The surface this binder covers is the target's tail end: the last helical stretch of the chain, where a greasy stripe of leucine, valine, isoleucine and aromatic side chains is flanked by charged and polar ones. The target is a helix-turn-helix domain protein, a class best known for binding DNA, and the binder is a 71-residue, three-helix minibinder. The binding verdicts below come from interface scoring of predicted structures, so poses and outcomes alike are computed, and nothing was measured.

Target sequence: MRKFDLQLRALRTKKGLTLTELAEKIGSNYQAVGRWERGTTEITLGDALKVCRVLDCTLDELVGWESAPTIKEQEKRAFELHNKVQQAIDEYQA

Starting binder: SRMARLKARIAREVEEYVAAMGGDAALSPGVQLVVRAFREVARQVDHGIRAARRALRRVRRLSERYFPDAQ

In silico complex, binder last:
Amino acid sequence: MRKFDLQLRALRTKKGLTLTELAEKIGSNYQAVGRWERGTTEITLGDALKVCRVLDCTLDELVGWESAPTIKEQEKRAFELHNKVQQAIDEYQA
Amino acid sequence: SRMARLKARIAREVEEYVAAMGGDAALSPGVQLVVRAFREVARQVDHGIRAARRALRRVRRLSERYFPDAQ
């Protein structure tokens, strides 16, 4: 089973935020953020989504799913992009 | 305007995709061609919704040519 390699510390420090500053922005506390970074407590999906919003990153980036998507993943996600663009055009005409 | 918001929405989706993949340089050559075509969809919005829809059909054709197994 693949363990997620949480990239929280890397992404937080890249944005120049302290533990306290990040915690304040997501409505948590610095001890919880610290535990997530050390891997002693699992981050919930809800908290992970708040973190992604503050750090302007994707959930895949946060959980270390892939640092560079494979060609197959690039292609798969391009079909998803097509659907999003199609939907935007269709909604404009509705 | 409503058309300007559509153009911005399409452009944003394309650039968010590129950023998520690691930037233009990280894209395979085939995906780079498809992204260029997606950017053209956003530009074609200035020429009307029919033009944007035609441009999107061209993206589909390129994707099928270069990604036949990625469906």

In the starting model, the binder's helix 1 runs along the target from Y92 back to Q74, with L6, I10 and Y17 facing the stripe. Helix 2 contributes F38, which sits against the target's L81, H82 and V85. Helix 3 adds I49, R53 and L56, and the C-terminal loop brings F67 and A70 to the target's F79. Each round changed the best design so far, called the template here, and a variant replaced it only if it was predicted to bind better.

## Round 1: E13->L + L56->I + R60->Y

On the template, E13 in helix 1 formed a salt bridge with the target's K84. In helix 3, L56 packed against H82, V85, Q86 and I89, and R60 lay against H82. Against the target, this triple mutation was predicted to make for a binder about as good as before, so the template stayed. L13 gave up the salt bridge but rested on K84 and V85, I56 lost only Q86, and Y60 still met H82. The likely reason for the tie is that one kind of contact replaced another.

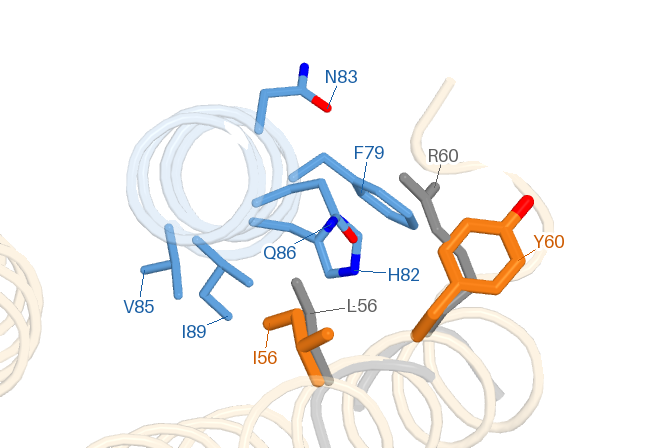
Close-up of L56->I and R60->Y with the target's F79, H82, N83, V85, Q86 and I89; the old side chains are gray, the new ones orange and the target's residues blue. These views use one predicted model apiece and draw its polar contacts as dashes; the description keeps to bonds found in a majority of the models.

## Round 2: R2->Y + M21->Q

R2, near the start of helix 1, packed on the target's Y92 and hydrogen-bonded to its backbone. M21, at the far end of that helix, was buried against P69, Q74 and R77. Under R2->Y + M21->Q, predicted affinity for the target went down, and the template was kept. Y2 still packed on Y92 but without the hydrogen bond, and Q21 held only Q74. The binder's F67 and A70 also came away from F79, while a few new contacts formed elsewhere on the target. A polar side chain probably fills methionine's greasy spot poorly, though the two mutations can't be separated.

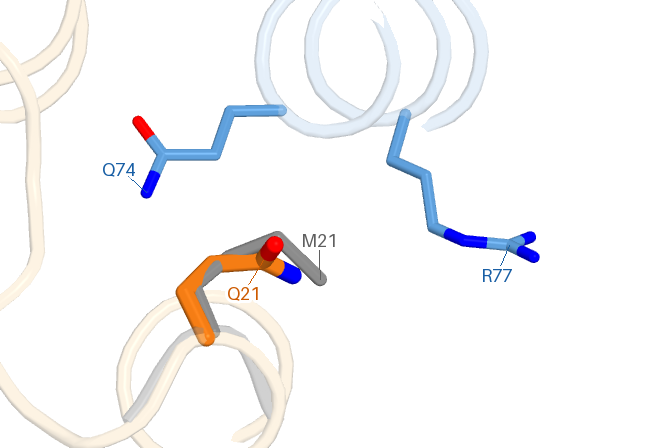
Close-up of M21->Q with the target's Q74 and R77, the old binder laid onto the new pose.

## Round 3: E13->G + V31->K + Y66->A

E13 again started with its salt bridge to the target's K84. V31 in helix 2 packed on Q74, and Y66 in helix 3 only grazed E75. E13->G + V31->K + Y66->A, binder against the target: a predicted regression from the template, which stayed in place. G13 had almost nothing to offer the target, and A66 had no lasting contact. K31 did reach further, to Q74, E75 and A78, but S63, F67 and A70 all let go of F79. Glycine's missing side chain may explain part of the loss; the rest can't be assigned.

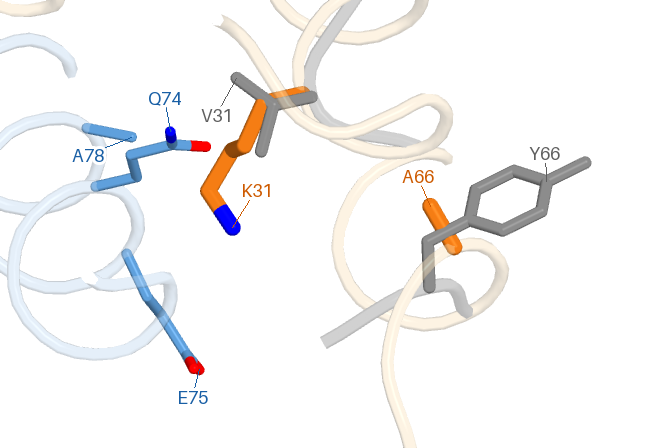
Close-up of V31->K and Y66->A with the target's Q74, E75 and A78, the old binder laid onto the new pose.

## Round 4: A20->Q + F38->Y

A20 in helix 1 just brushed the target's P69 and R77. F38 sat against L81, H82 and V85. Binding affinity following A20->Q + F38->Y was predicted to turn out lower, so the template didn't change. Q20 touched as little as the alanine had. Y38 kept all of the phenylalanine's packing and even added a hydrogen bond to H82, while V59 lost its contact with that same histidine. One guess is that the added hydroxyl is a poor fit for a mostly greasy site, but the contacts don't settle it.

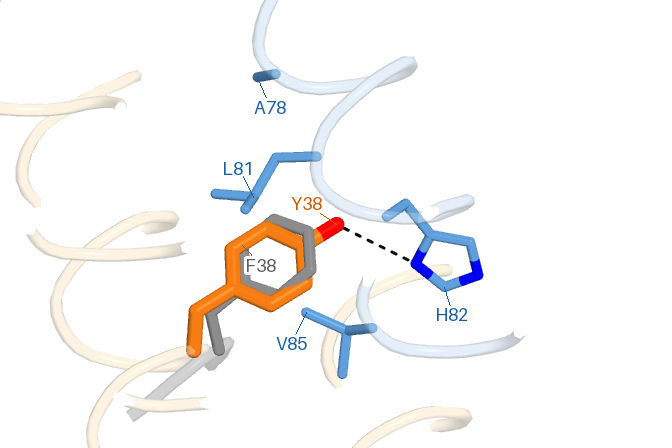
Close-up of F38->Y with the target's A78, L81, H82 and V85.

## Round 5: Y17->F + V31->A + A52->E

Y17, in the middle of helix 1, packed on the target's R77, A78 and L81 and hydrogen-bonded to the backbone of Q74. V31 packed on Q74, and A52 in helix 3 skimmed I89. For the binder carrying all three mutations, the modelled association with the target was strongly disfavored relative to the template, which was retained. The model didn't settle on a trustworthy placement for this variant, so there are no new contacts to read and no way to say which mutation did the damage.

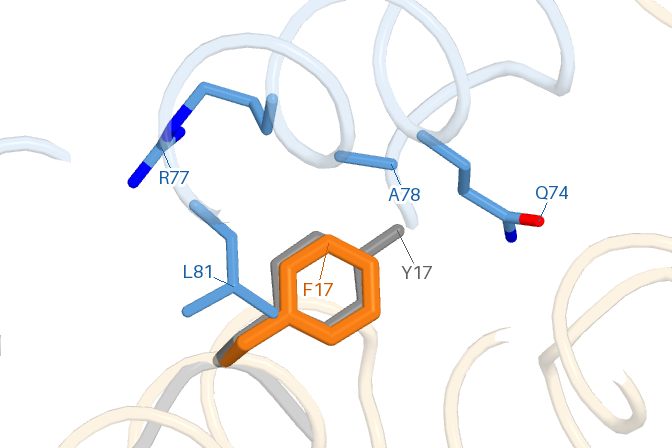
Close-up of Y17->F with the target's Q74, R77, A78 and L81, the variant laid onto the earlier design's pose.

## Round 6: Y17->F + F38->Y

This pair moved a hydroxyl off position 17, where it bonded to the target's Q74 backbone, and put one on position 38, where F38 packed on L81, H82 and V85. Model output for Y17->F + F38->Y: impaired predicted binding to the target, with the template left alone. F17 kept its packing on R77, A78 and L81 but lost the hydrogen bond. Y38 kept its packing too and bonded to the backbone of A78 and H82. New hydrogen bonds at position 38 evidently didn't make up for whatever was lost, perhaps because polar groups pay a price to leave water.

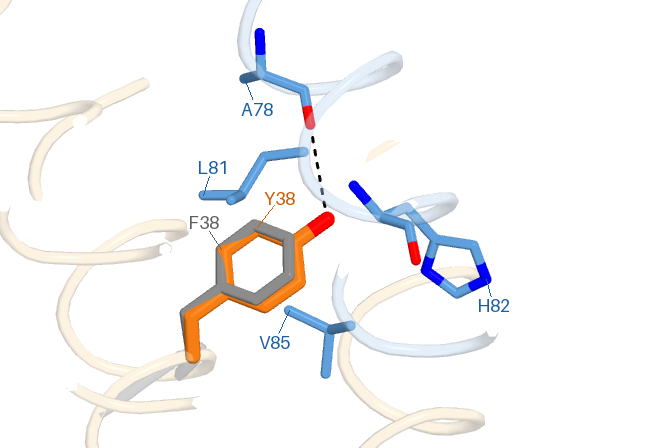
Close-up of F38->Y with the target's A78, L81, H82 and V85, the old binder laid onto the new pose.

## Round 7: E13->K + Y17->W

E13 held its salt bridge to the target's K84, and Y17 had its packing plus the hydrogen bond to Q74's backbone. Against the target, E13->K + Y17->W was predicted to make for a worse binder, and the template carried on. K13 still lay against K84, now positive against positive. W17 covered the same R77, A78 and L81, with its hydrogen bond moved to the backbone of R77. Charge repulsion at position 13 is the plainest suspect, though the tryptophan may share the blame.

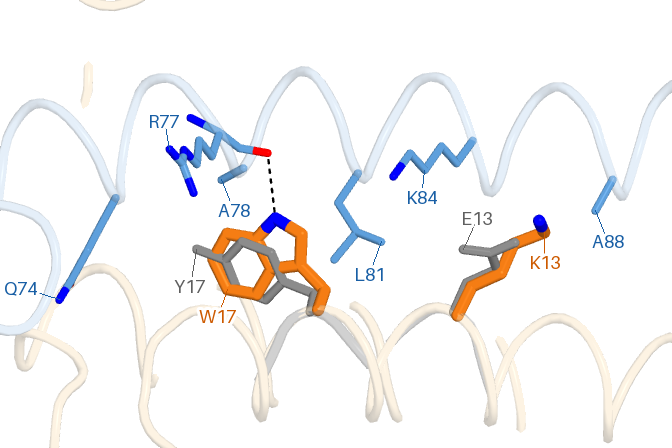
Close-up of Y17->W and E13->K with the target's Q74, R77, A78, L81, K84 and A88, the old binder laid onto the new pose.

## Round 8: E13->L + S63->M

E13 was paired with the target's K84 as before, and S63 in helix 3 made a small contact with F79. Under E13->L + S63->M, predicted affinity for the target went up, and this variant became the template. L13 packed on K84 and V85, while M63 spread over A78, F79 and H82; V59 dropped its contact with H82. The likely gain is more greasy surface against the target. L13 had already appeared in a tie in round 1, so S63->M may matter more, but it wasn't tested alone.

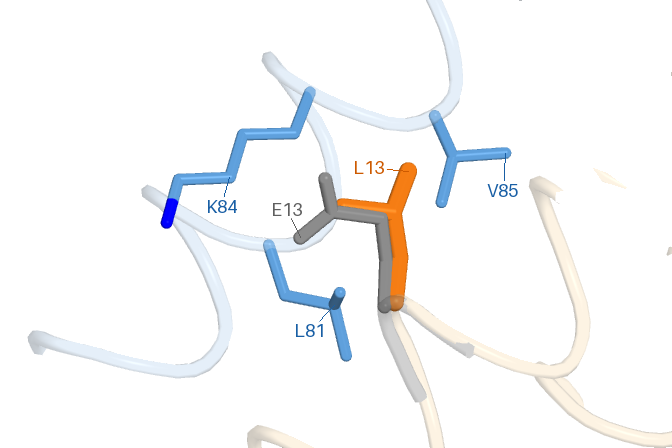
Close-up of E13->L with the target's L81, K84 and V85.

## Round 9: V14->I + Y17->F + I49->P

V14 in helix 1 barely met the target's L81. Y17 had its usual packing and hydrogen bond, and I49 at the start of helix 3's contacts packed on I89, Y92 and Q93. V14->I + Y17->F + I49->P, binder against the target: predicted to be about level with the template, which stayed. I14 changed nothing visible, F17 lost the bond to Q74 but kept its packing, and P49 lost I89. The ring at position 17 may therefore count for more than its hydroxyl, at least in this combination.

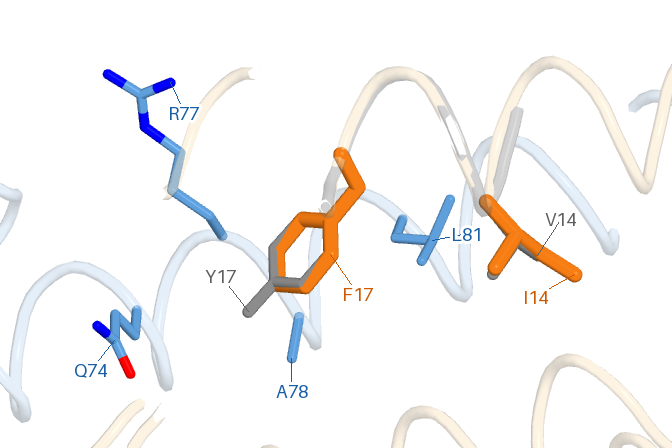
Close-up of Y17->F and V14->I with the target's Q74, R77, A78 and L81.

## Round 10: I49->P + M63->L

I49 packed on the target's I89, Y92 and Q93, and the newer M63 on A78, F79 and H82. Binding affinity following I49->P + M63->L was predicted to turn out about the same, so the template held. P49 again lost only I89. L63 met the same three residues as the methionine, although F67 slipped off F79. Leucine and methionine are both greasy and similar in bulk, which fits the tie.

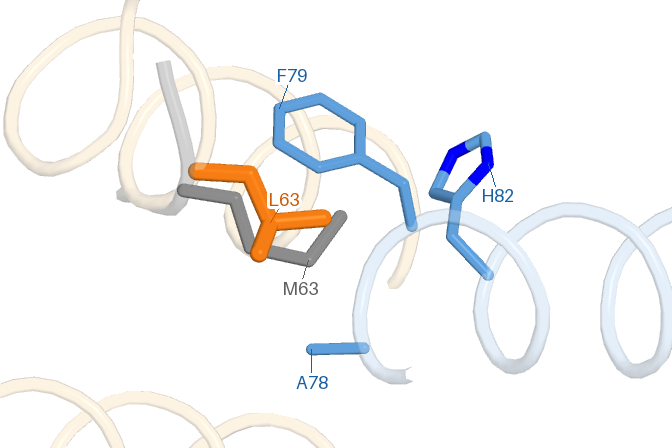
Close-up of M63->L with the target's A78, F79 and H82.

## Round 11: M3->R + R53->E

M3 in helix 1 packed on the target's Y92. R53 in helix 3 had a salt bridge with D90 and a hydrogen bond to Q93. For the binder carrying M3->R + R53->E, the association with the target was predicted to be favored over the template, and it took over that role. R3 only grazed Y92. E53 kept the bond to Q93 and packed on I89, but the salt bridge was gone. On contacts alone this looks like a loss, so they don't explain the gain.

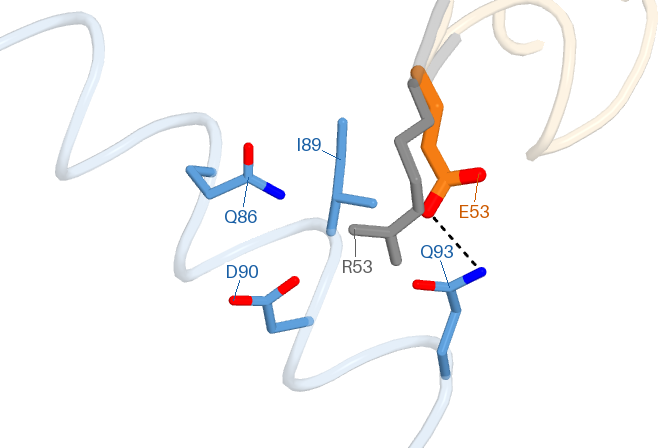
Close-up of R53->E with the target's Q86, I89, D90 and Q93.

## Round 12: V14->T + L27->A + A52->G

All three residues were marginal: V14 brushed the target's L81, L27 in the loop after helix 1 brushed Q74, and A52 brushed I89. Model output for V14->T + L27->A + A52->G: impaired predicted binding to the target, and the template was kept. T14 and G52 touched as lightly as before, and A27 packed on W65, but the whole pose shifted. Y17 and A26 both lost their hydrogen bonds to Q74, and S28 left I71. Glycine can loosen a helix and the other two swaps trim greasy bulk, so the binder's own fold may have suffered.

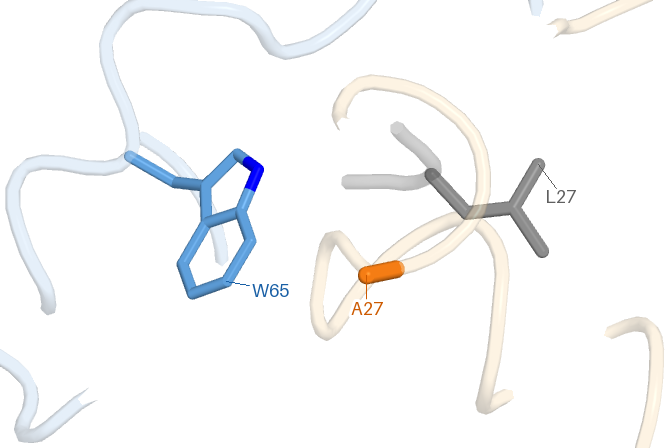
Close-up of L27->A with the target's W65, the old binder laid onto the new pose.

## Round 13: V14->I + A26->S + L56->S

V14 brushed the target's L81, and the loop residue A26 made a backbone hydrogen bond to Q74. L56 packed on H82, V85 and Q86, with a backbone hydrogen bond to H82. Against the target, V14->I + A26->S + L56->S was predicted to make for much the same binder, so nothing was carried forward. I14 and S26 kept the old contacts. S56 swapped its packing for hydrogen bonds to H82 and Q86, which may have offset the lost greasy contact. E53 left I89 and sat near D90, a like charge.

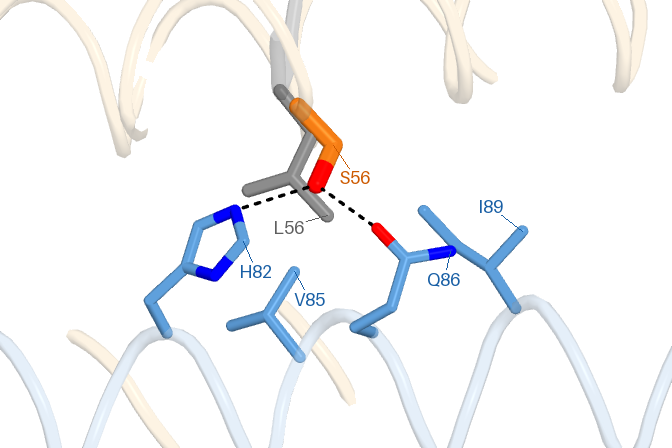
Close-up of L56->S with the target's H82, V85, Q86 and I89.

## Round 14: L6->E + G30->D + Y66->L

L6 in helix 1 packed on the target's A88 and Y92. G30 in helix 2 and Y66 in helix 3 had no lasting contact with the target. Under L6->E + G30->D + Y66->L, predicted affinity for the target went up, and the triple became the template. E6 kept Y92 and lost A88, D30 and L66 still touched nothing steadily, and L56 regained I89. E53 also sat close to the like-charged D90. The contacts don't account for the gain; an effect on the binder's own fold is possible but unproven.

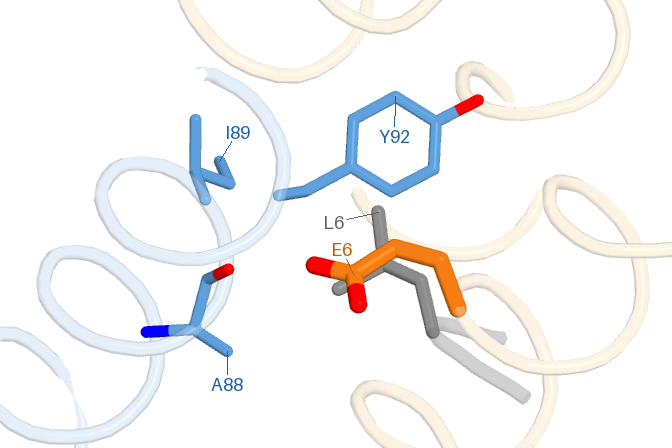
Close-up of L6->E with the target's A88, I89 and Y92.

## Round 15: R2->S + Y17->H

R2 packed on the target's Y92 and bonded to its backbone, and Y17 had its packing on R77, A78 and L81 plus the bond to Q74's backbone. R2->S + Y17->H, binder against the target: a predicted regression from the template, which remained. S2 kept a hydrogen bond to Y92 but no packing. H17 lost both A78 and the bond to Q74. Both new side chains are smaller and cover less of the target, which probably hurt.

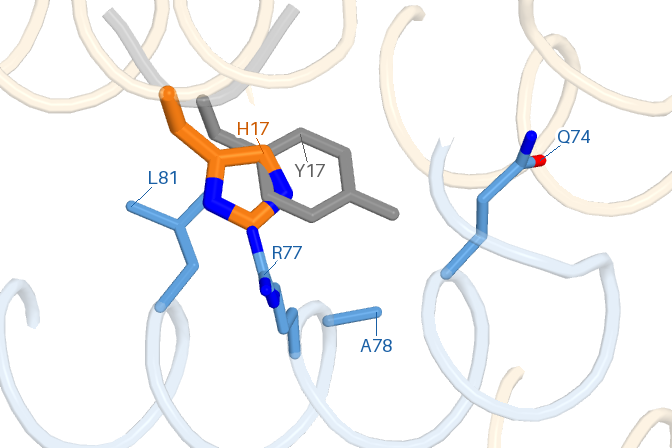
Close-up of Y17->H with the target's Q74, R77, A78 and L81.

## Round 16: R58->Y + M63->A

R58 in helix 3 had no steady contact with the target, while M63 covered A78, F79 and H82. Binding affinity following R58->Y + M63->A was predicted to come out about even, and the template stayed. Y58 still touched nothing, and A63 held only F79. E64 moved onto F79, which may have made up some of the lost cover.

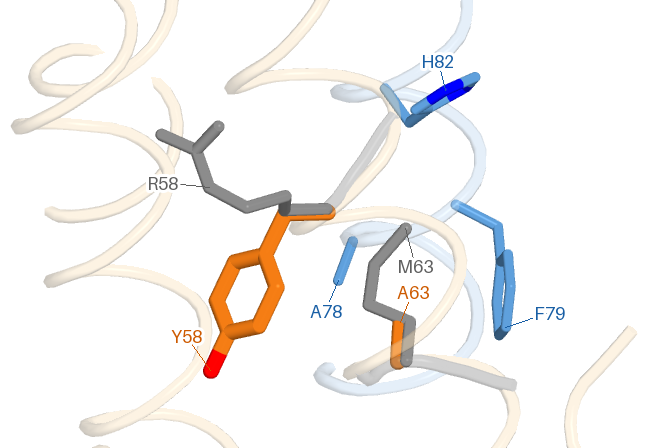
Close-up of M63->A and R58->Y with the target's A78, F79 and H82.

## Round 17: I10->V + Y17->F + F67->Q

I10 in helix 1 packed on the target's V85, Y17 had its usual contacts, and F67 in the C-terminal loop packed on E75 and F79. For the binder carrying I10->V + Y17->F + F67->Q, the association with the target was predicted to be disfavored relative to the template, which was kept. V10 held V85, and F17 lost only its hydrogen bond. Q67 merely brushed E75, A70 left F79 and V31 left Q74. Losing an aromatic ring beside F79 is the likeliest cost, though three changes came together.

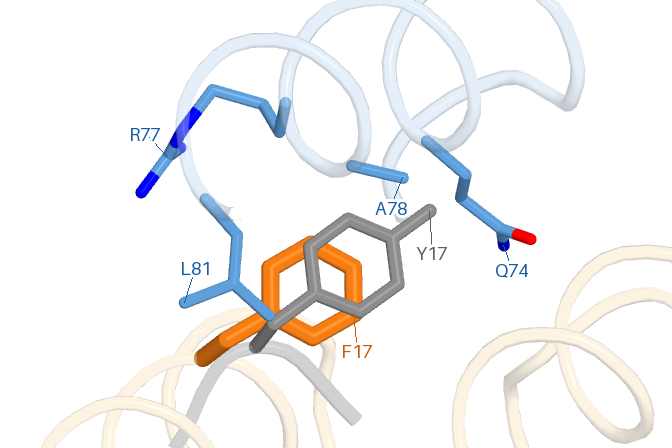
Close-up of Y17->F with the target's Q74, R77, A78 and L81.

## Round 18: R3->M + D69->E

R3 barely reached the target's Y92, and D69 in the C-terminal loop had no steady contact. Model output for R3->M + D69->E: predicted binding to the target about unaltered, so the template stood. M3 grazed Y92 just as the arginine had, and E69 kept the same charge and still touched nothing. With so little contact at either position, a tie is unsurprising.

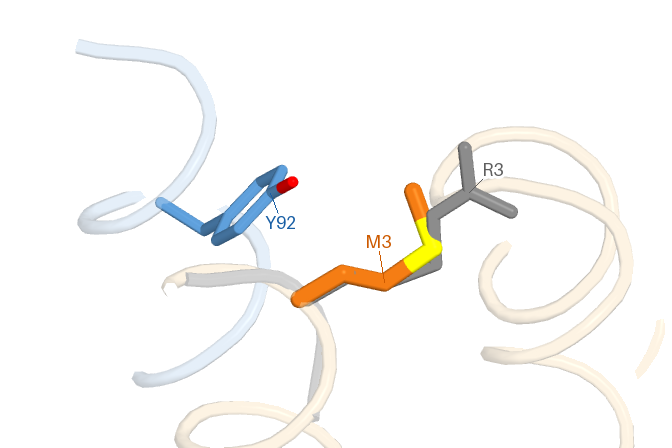
Close-up of R3->M with the target's Y92.

## Where it ended up, and what this target wants

The best design overall was the one from round 14, predicted to bind far better than the starting binder. It combines M3->R, L6->E, E13->L, G30->D, R53->E, S63->M and Y66->L.

Final binder: SRRAREKARIARLVEEYVAAMGGDAALSPDVQLVVRAFREVARQVDHGIRAAERALRRVRRLMERLFPDAQ

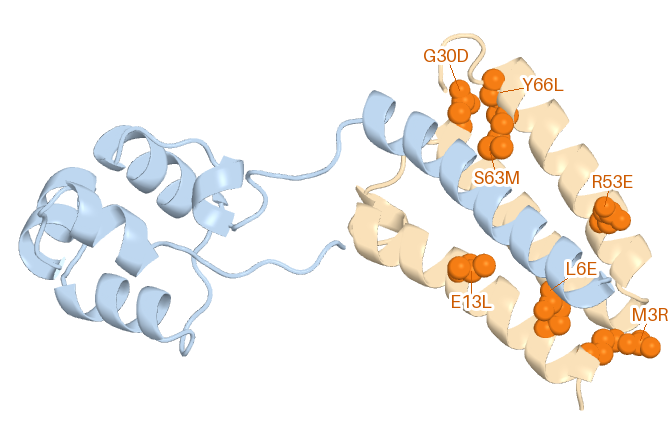
The whole final complex, target in pale blue and binder in pale orange, with the side chains that differ from the start shown as orange spheres.

The predictions favor a binder that lays greasy and aromatic side chains along the target's A78, L81, H82, V85 and I89, and caps F79 at one end and Y92 at the other.

Position 17 wants a large aromatic. Tyrosine was never beaten; phenylalanine tied once but also appeared in three losing combinations, and tryptophan and histidine each appeared in one. Position 38 is best left as phenylalanine, since tyrosine lost in both pairings despite its extra hydrogen bonds. Position 13 suits leucine over K84 and V85; glycine and a like-charged lysine both came with losses. Position 63 did well with methionine, yet leucine and alanine tied, so its exact size looks forgiving. So does position 56, where isoleucine and even serine tied, and position 49, where proline tied twice.

Near the ends, keep R2 on Y92, M21 against P69, Q74 and R77, and F67 on F79. Every replacement tried there was in a losing combination, though never alone. V31 deserves the same caution.

Glutamates at positions 6 and 53 came with predicted gains that the contacts don't explain, so treat them as results to test, not as rules. The main things to avoid are positive charge facing K84, polar swaps in the greasy contacts of M21 and F38, and stacking several changes at once when you want to know which one mattered.